The target is a bacterial DinB family protein.

Target sequence: MNLHTSPIVQLMAHKKWMDIGLYDALQSPAYASKPDAIQQALYWLNHIHIVDQIFRSHMLGQPHSFTSTESSSFPPLTELRREAEALDDWLFQYAQELDAAAGEIINFVFTDGDHGCMSRSQMLMHLASHGLYHISVTTHELILQGLPTPPLLLTTCLNNEAKVEIAR

Starting nanobody, numbered like the target from the first residue shown: QVQLVESGGGLVQAGGSLRLSCGASGTIEKFPLMGWYRQASGKQRELVASISIVGSTNYADSVKGRFTISRDNAKNTVYLQMNSLKPEDTAVYYCKAEKHGDKGVKNYWGQGTQVTVSS

Computed backbone of the complex, before any changes:
């Protein structure tokens, strides 16, 4: 992805980069003796993944079966990671393929029953900001426990992409 | 409807102890964050203690070492053990729970329980 890619596509790339960074950290040796920290982080990563799936359904005009975005039961780390990265890839490609449909307003229902009304681009912006919020809070909690955490800032993500593009 | 119900307040002499409880009803969802706030007459509501779903705690400086927050996730209940109580701890104590949904963060508040510490 180059520096002139659309802002929404860049946010989806940043979202995936943050997810990968946290999953990588949780699988590192520093976490081998920290199952409670891993469990807490997986709780929020699963929450993000549930919300992503709900909004994918809204963007596709399809029903979904989620009655809550909270679950204390979630897949093992490696399975959740695989599913989350696949959905992050779908969101990235979806953002790339949006054109005149980006501004189309979609009516939907939140899991608490309230009415929602958003454009496709607003939904993608929400998923980017929602992911950032929960990962930021989660990584701060891990920092307070003295555990290593990934970088999260968009500027760091973009600088890494610029270095990769130059080296190619 | 989610409802938070506090109990355990009352009148106690300085140096005494109280244990507050707050149970959540109207939902089976576990709350990522639960906590206690207090409001003394004429003052703003302030954080006393909070506890995450994995047991990570945060305390106001004024209560560190005297108060202990805990939670029972199976019962969706949060507790505040208050030891070495001082007259300045007198306030209405409110339970708070945070729920995180597809629409954003939702905060739930209890109705409050009075704690009065006599000198």
């Amino acid at each position: 992805m180059n520096l002139h890619t659309s802002p929404i596509v860049q946010l989806m790339a940043h979202k995936k980069w943050m997810d990968i960074g946290l999953y990588d950290a949780l699988q590192s040796p520093a976490y081998a003796s920290k199952p409670d920290a891993i469990q807490q982080a997986l709780y929020w990563l699963n929450h993000i993944h549930i919300v992503d799936q709900i909004f994918r359904s809204h963007m596709l005009g399809q029903p979904h079966s989620f009655t809550s975005t909270e679950s204390s039961s979630f897949p093992p780390l490696t399975e959740l990671r695989r599913e989350a990265e696949a959905l992050d890839d779908w969101l990235f490609q979806y953002a790339q393929e949006l054109d005149a449909a980006a501004g189309e307003i979609i009516n939907f229902v939140f899991t608490d029953g309230d009415h929602g009304c958003m454009s496709r681009s607003q939904m993608l912006m929400h998923l980017a900001s929602h992911g950032l919020y929960h990962i930021s809070v989660t990584t701060h909690e891990l920092i307070l426990q003295g555990l290593p955490t990934p970088p999260l800032l968009l500027t760091t993500c973009l600088n890494n992409e610029a270095k990769v593009e130059i080296a190619r | 409807q989610v409802q938070l119900v506090e109990s355990g307040g009352g009148l106690v002499q300085a140096g005494g102890s109280l244990r507050l409880s707050c149970g959540a009803s109207g939902t089976i969802e576990k709350f990522p964050l639960m906590g206690w706030y207090r409001q003394a007459s004429g003052k703003q509501r302030e954080l006393v203690a909070s506890i995450s779903i994995v047991g990570s705690t945060n305390y106001a400086d004024s209560v560190k070492g005297r108060f202990t927050i805990s939670r029972d996730n199976a019962k969706n209940t949060v507790y505040l053990q208050m030891n070495s109580l001082k007259p300045e701890d007198t306030a209405v104590y409110y339970c708070k729970a945070e729920k995180h949904g597809d629409k954003g963060v939702k905060n739930y508040w209890g109705q409050g329980t009075q704690v009065t510490v006599s000198s």

Every effect on binding described here comes from a computed score of the interface, not from an experiment, and the structures are predictions too.

The first candidate combined two mutations, E29D in CDR1 and D102Y in CDR3. It scored below the starting design, which therefore remained the working design. E29 had rested against the target's E70, while D102 had touched V51, T69, F110 and T111. The D102 side chain also hydrogen-bonded to T111, both to its backbone and to its side chain, and the D102 backbone hydrogen-bonded to H126. Neither new residue was placed reliably by the model, so their contacts cannot be read. Y is much bulkier than D and carries no charge, which may have disturbed the bonding at T111, but the two mutations were not separated.

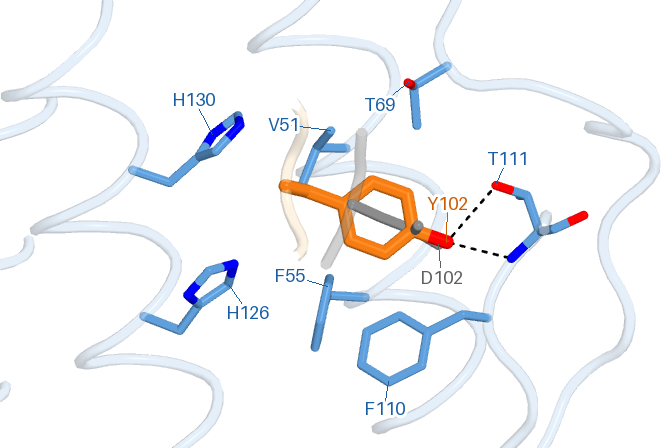
D102Y, with the old side chain in gray, the new one in orange and target residues including T69, F110, T111 and H126 in blue. Only one of the repeated predictions is pictured each time, with dashes for its possible hydrogen bonds; a bond that most other predictions lack is treated as absent in the text.

The next candidate carried D102P alone, and it was disfavored by the calculation. The working design stayed as it was. This tested the same CDR3 position without a second change. The P side chain cannot form hydrogen bonds, so the likely cost was the pair that D102 had made with T111, in a loop of the target. The modelled position of P102 was too uncertain to show what replaced them.

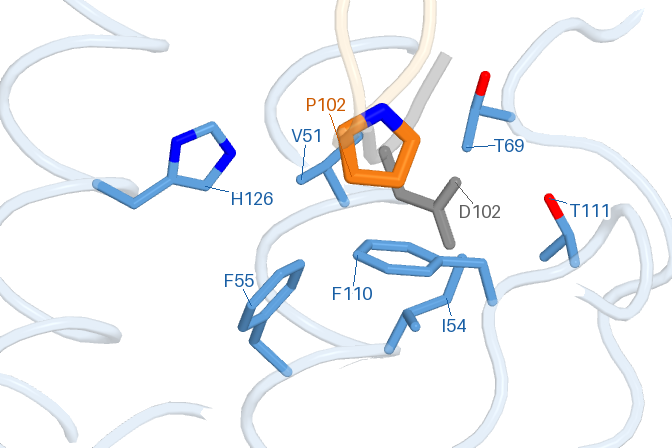
D102P, shown near the target's V51, F110, T111 and H126.

Attention then moved to CDR1 with P32D. This mutation was predicted to strengthen binding by a large margin, and D32 became part of the working design. P32 had only lain against W44, on a helix of the target. D32 kept that contact, added one with Y43 and hydrogen-bonded to Y43. A plausible reason is that D offers a polar group that P lacks, beside an aromatic residue that can also hydrogen-bond. Elsewhere, S52 gained a hydrogen bond to Q40, while the backbone bonds from H100 to E70 and from D102 to H126 were lost.

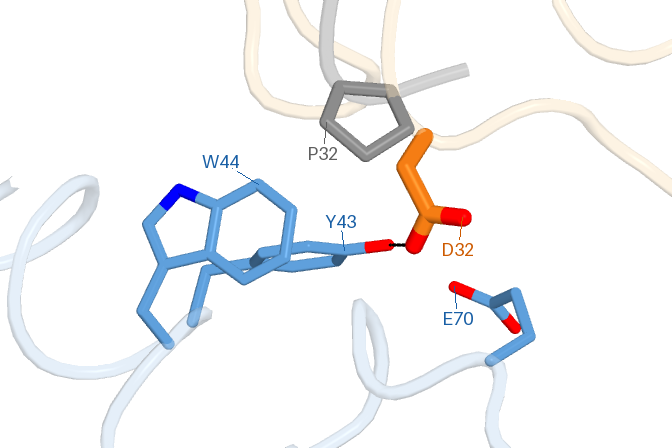
P32D, shown with the target's Y43, W44 and E70.

Another candidate paired D32K with D102E. Its predicted affinity decreased greatly, and the working design kept D at both positions. D32K reversed the charge beside Y43 and W44, whereas D102E preserved the charge near T111 but lengthened the side chain. Neither new side chain had a dependable modelled position. The longer E may have fitted the T111 site poorly, but the loss cannot be divided between the two mutations.

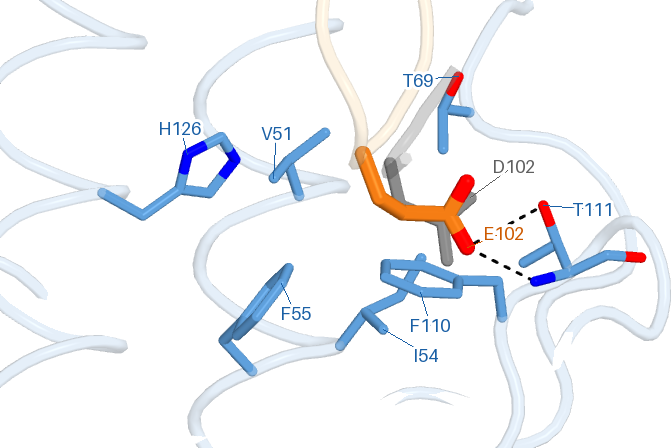
D102E, shown near the target's V51, F110, T111 and H126.

V54M in CDR2 and D102F in CDR3 were tried together next. The pair scored far below the working design and was not carried forward. V54 had touched Q39, Q40, Y43 and S72, and D102 had still held its two side-chain hydrogen bonds to T111. F cannot make those bonds through its side chain, which probably contributed to the loss. The positions of M54 and F102 were both uncertain, so the part played by V54M remained unknown.

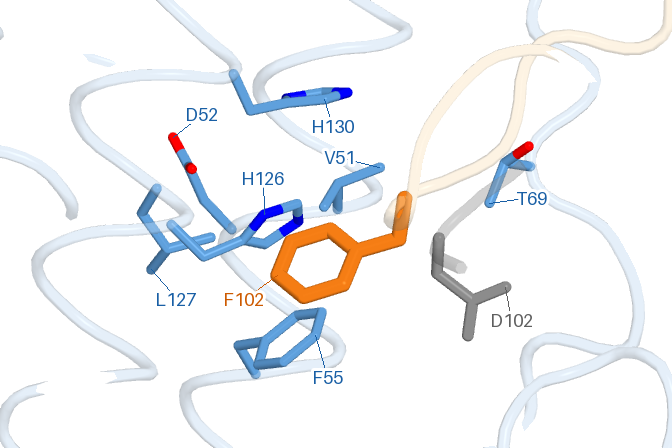
D102F, laid onto the earlier design's pose, with target residues including V51, T69, H126 and H130.

The following candidate changed two CDR3 neighbors, G101A and K103S. It was expected to be a much weaker binder, so G101 and K103 were retained. G101 had made only slight contact with H47, T69 and H130. K103 had done more, lying against F110 and forming salt bridges with the acidic D112 and D114. S is short and uncharged and cannot form a salt bridge, which offers a likely reason for at least part of the loss. Neither replacement was confidently placed, and the pair leaves the effect of G101A unresolved.

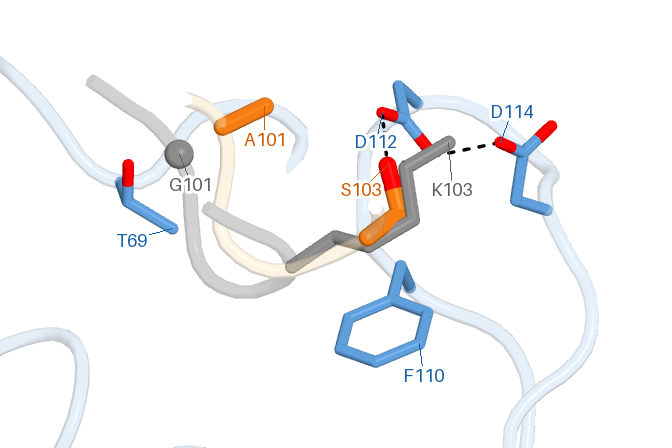
K103S and G101A, shown with the target's T69, F110, D112 and D114.

T57S in CDR2 then came together with G101F in CDR3. The combination was favored by the calculation, a plain gain, and both mutations entered the working design. Position 57 had no steady contact with the target before or after. At 101, the slight contacts made by G gave way to a firmer one between F101 and D112. The added surface of F may have helped, though no candidate tested G101F by itself. The gain came despite two lost contacts, V54 with S72 and D102 with T69.

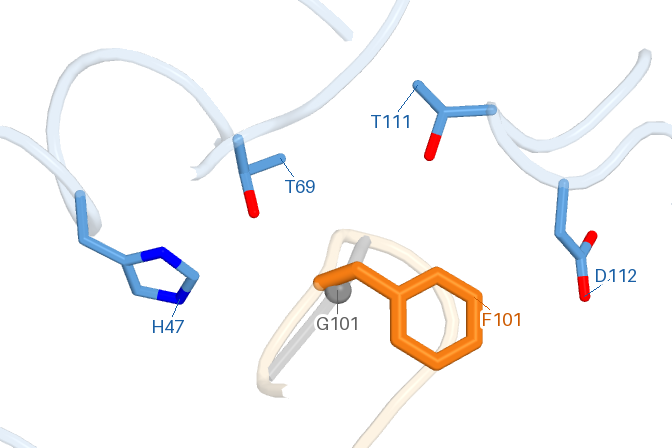
G101F, shown with the target's H47, T69, T111 and D112.

K30P in CDR1 and I53T in CDR2 were introduced as another pair. The calculation placed this candidate below the working design, and neither mutation was kept. The contacts alone gave little warning: P30 touched E70 more firmly than K30 had, and T53 kept I53's contact with Y43 while adding a hydrogen bond to it. One possible reason is that T buries less greasy surface than I beside the aromatic ring of Y43. K30P may also have contributed, and the pair cannot settle the matter.

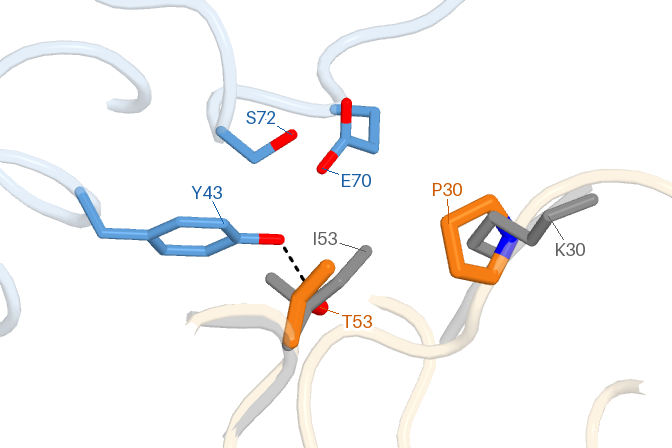
I53T and K30P, shown with the target's Y43, E70 and S72.

S52A tested a single CDR2 position. It was predicted to weaken binding, and S52 stayed in the working design. S52 had hydrogen-bonded to Q40, on the target's helix. A52 had no steady contact with the target at all. The small, nonpolar A could not replace the lost hydrogen bond, and it was probably too short to offer much else.

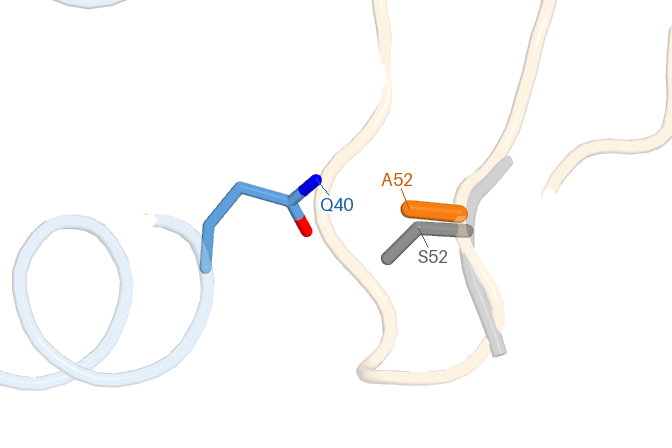
S52A, shown with the target's Q40.

D102P was then tried again, this time in a working design that contained D32, S57 and F101. Predicted affinity decreased greatly, and D102 was retained. In this setting D102 touched I54, F110 and T111 and still made both side-chain hydrogen bonds to T111. P again lacked a side chain able to make them, which fits the outcome, although its own position was not modelled with confidence. The altered surroundings had not made P acceptable to the calculation.

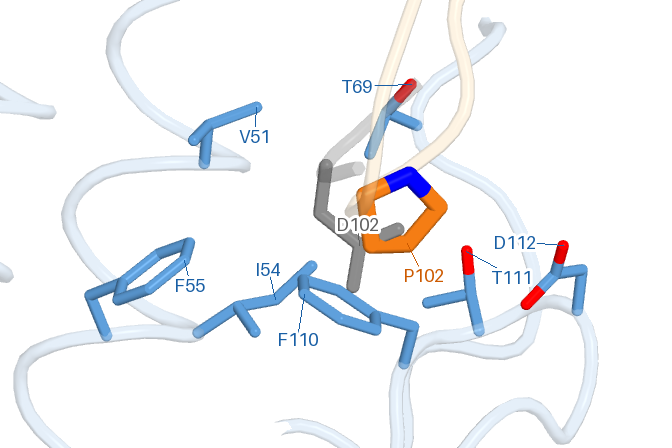
D102P, laid onto the earlier design's pose, with target residues including I54, F110, T111 and D112.

D102F followed, now without V54M. It too scored far below the working design, which kept its D. This candidate showed that a large predicted loss at position 102 did not require the CDR2 change. F brings a large aromatic surface but cannot replace D's side-chain hydrogen bonds to T111, a probable reason for the result. Its modelled position was again unclear.

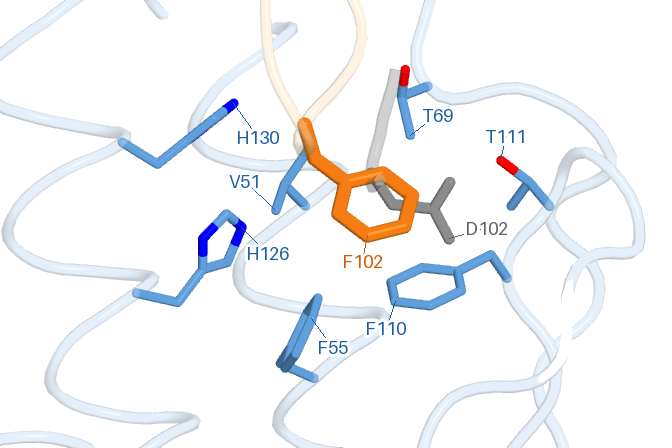
D102F, shown near the target's V51, F110, T111 and H126.

At the neighboring position, F101K was tested alone. It was strongly disfavored by the calculation, and F101 remained. On charge alone, K might seem suited to a site beside the acidic D112. Yet K101 made only slight contact with T69 and D112, where F101 had held a firmer contact with D112, and the salt bridge from K106 to D112 disappeared. One inference is that another positive charge here disturbed an arrangement already served by nearby lysines.

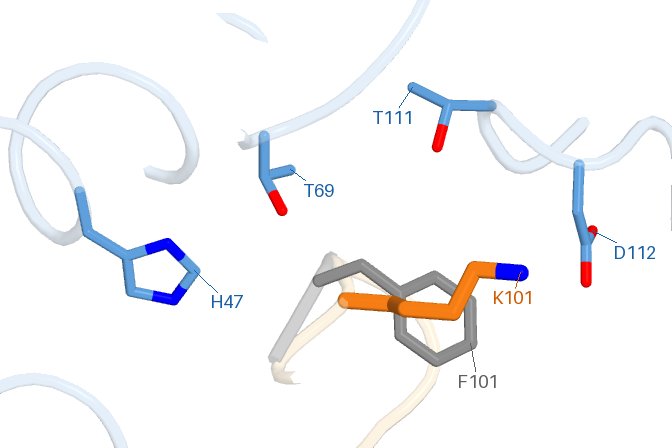
F101K, shown with the target's H47, T69, T111 and D112.

E29D was next paired with V105I in CDR3. This candidate was expected to be a much weaker binder, and the working design kept E29 and V105. Neither of those residues had been in steady contact with the target. D29 gained none, while I105 met Y133, and D32 lost its contact with Y43 though its hydrogen bond there was not reported lost. These modest changes do not explain so large a drop, nor do they show which mutation caused it.

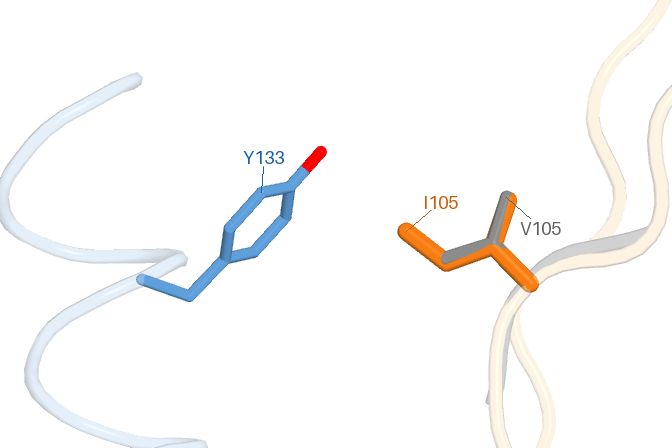
V105I, shown with the target's Y133.

I53W returned to CDR2 as a single mutation. It scored far below the working design, so I53 was retained. I53 had lain against Y43. W53 kept that contact and added one with S72, so the contact pattern looked richer while the prediction became much poorer. W is far larger than I, and its bulk may have been hard to accommodate, but the contacts do not show this directly.

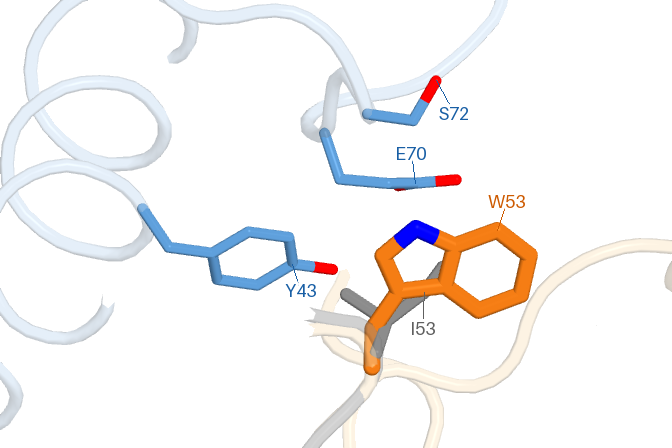
I53W, shown with the target's Y43, E70 and S72.

D32E kept the negative charge in CDR1 but lengthened the side chain. It was predicted to weaken binding, and D32 stayed. E32 reproduced D32's contacts with Y43 and W44 and its hydrogen bond to Y43. Nearby, S56 lost its contact with Q40, while D102 regained one with T69. The extra length of E may have upset the local fit, though the listed contacts offer only weak support for that.

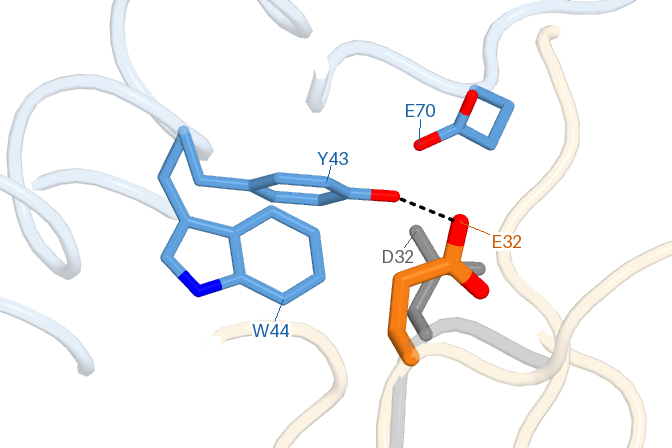
D32E, shown with the target's Y43, W44 and E70.

S52L brought a larger, greasy side chain to a position already examined in CDR2. The calculation favored it, again by a plain margin, and L52 joined the working design. The hydrogen bond from S52 to Q40 was lost, but L52 now lay against Q40, Y43 and W44. Its nonpolar surface probably more than compensated for that bond, something the smaller A had not managed. V54 also gained contacts with S72 and F74 while losing Q40, and S56 gained a hydrogen bond to Q39.

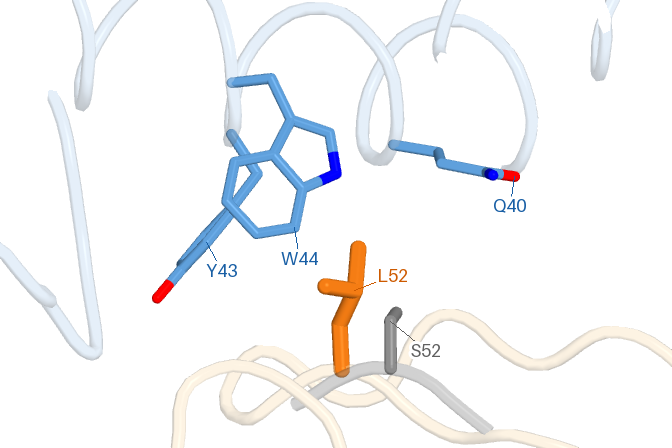
S52L, shown with the target's Q40, Y43 and W44.

The overall best was this S52L candidate, which carried P32D, S52L, T57S and G101F and scored far above the starting design.

Best design: QVQLVESGGGLVQAGGSLRLSCGASGTIEKFDLMGWYRQASGKQRELVASILIVGSSNYADSVKGRFTISRDNAKNTVYLQMNSLKPEDTAVYYCKAEKHFDKGVKNYWGQGTQVTVSS

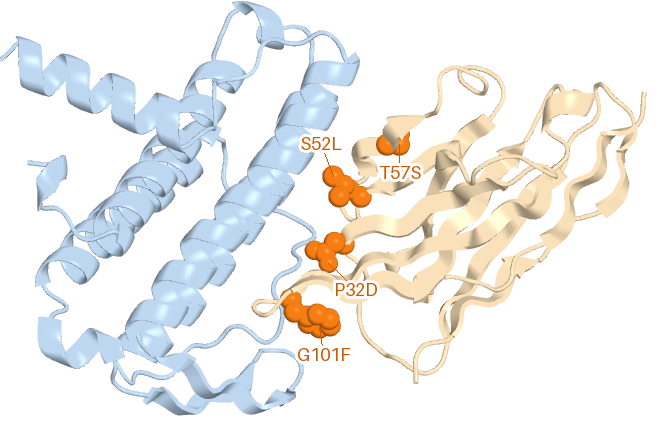
The whole complex, with the target in pale blue, the binder in pale orange and the side chains that differ from the start as orange spheres.

Taken together, the predictions favor a binder that treats this target as two neighboring surfaces. The first is the helical patch around Q40, Y43 and W44, met by CDR1 and CDR2. Position 32 favored a short acidic side chain that can hydrogen-bond to Y43: D scored above both P and the longer E, while K was tested only alongside another change. Position 52 favored greasy bulk, with L above S and S above A. Position 53 favored I over the much larger W; T also fared worse, but only in company with K30P.

The second surface runs through F110, T111, D112 and D114 and is met by CDR3. Position 102 was the most consistent lesson. D, compact and able to hydrogen-bond to T111, was never improved upon; P and F each failed alone in the calculation, and Y and E scored lower in pairs. At 101, F was clearly favored over K, while its advantage over G rests on a paired change. K103 and K106 supply positive charge to the acidic residues, and removing K103's charge is best avoided, though that evidence also comes from a pair.

The predictions therefore advise against giving up the hydrogen bonds at T111, overfilling position 53, or assuming that more contacts mean a better score. The effects of changes at 29, 30, 54, 57 and 105 remain unresolved, because none was tested alone.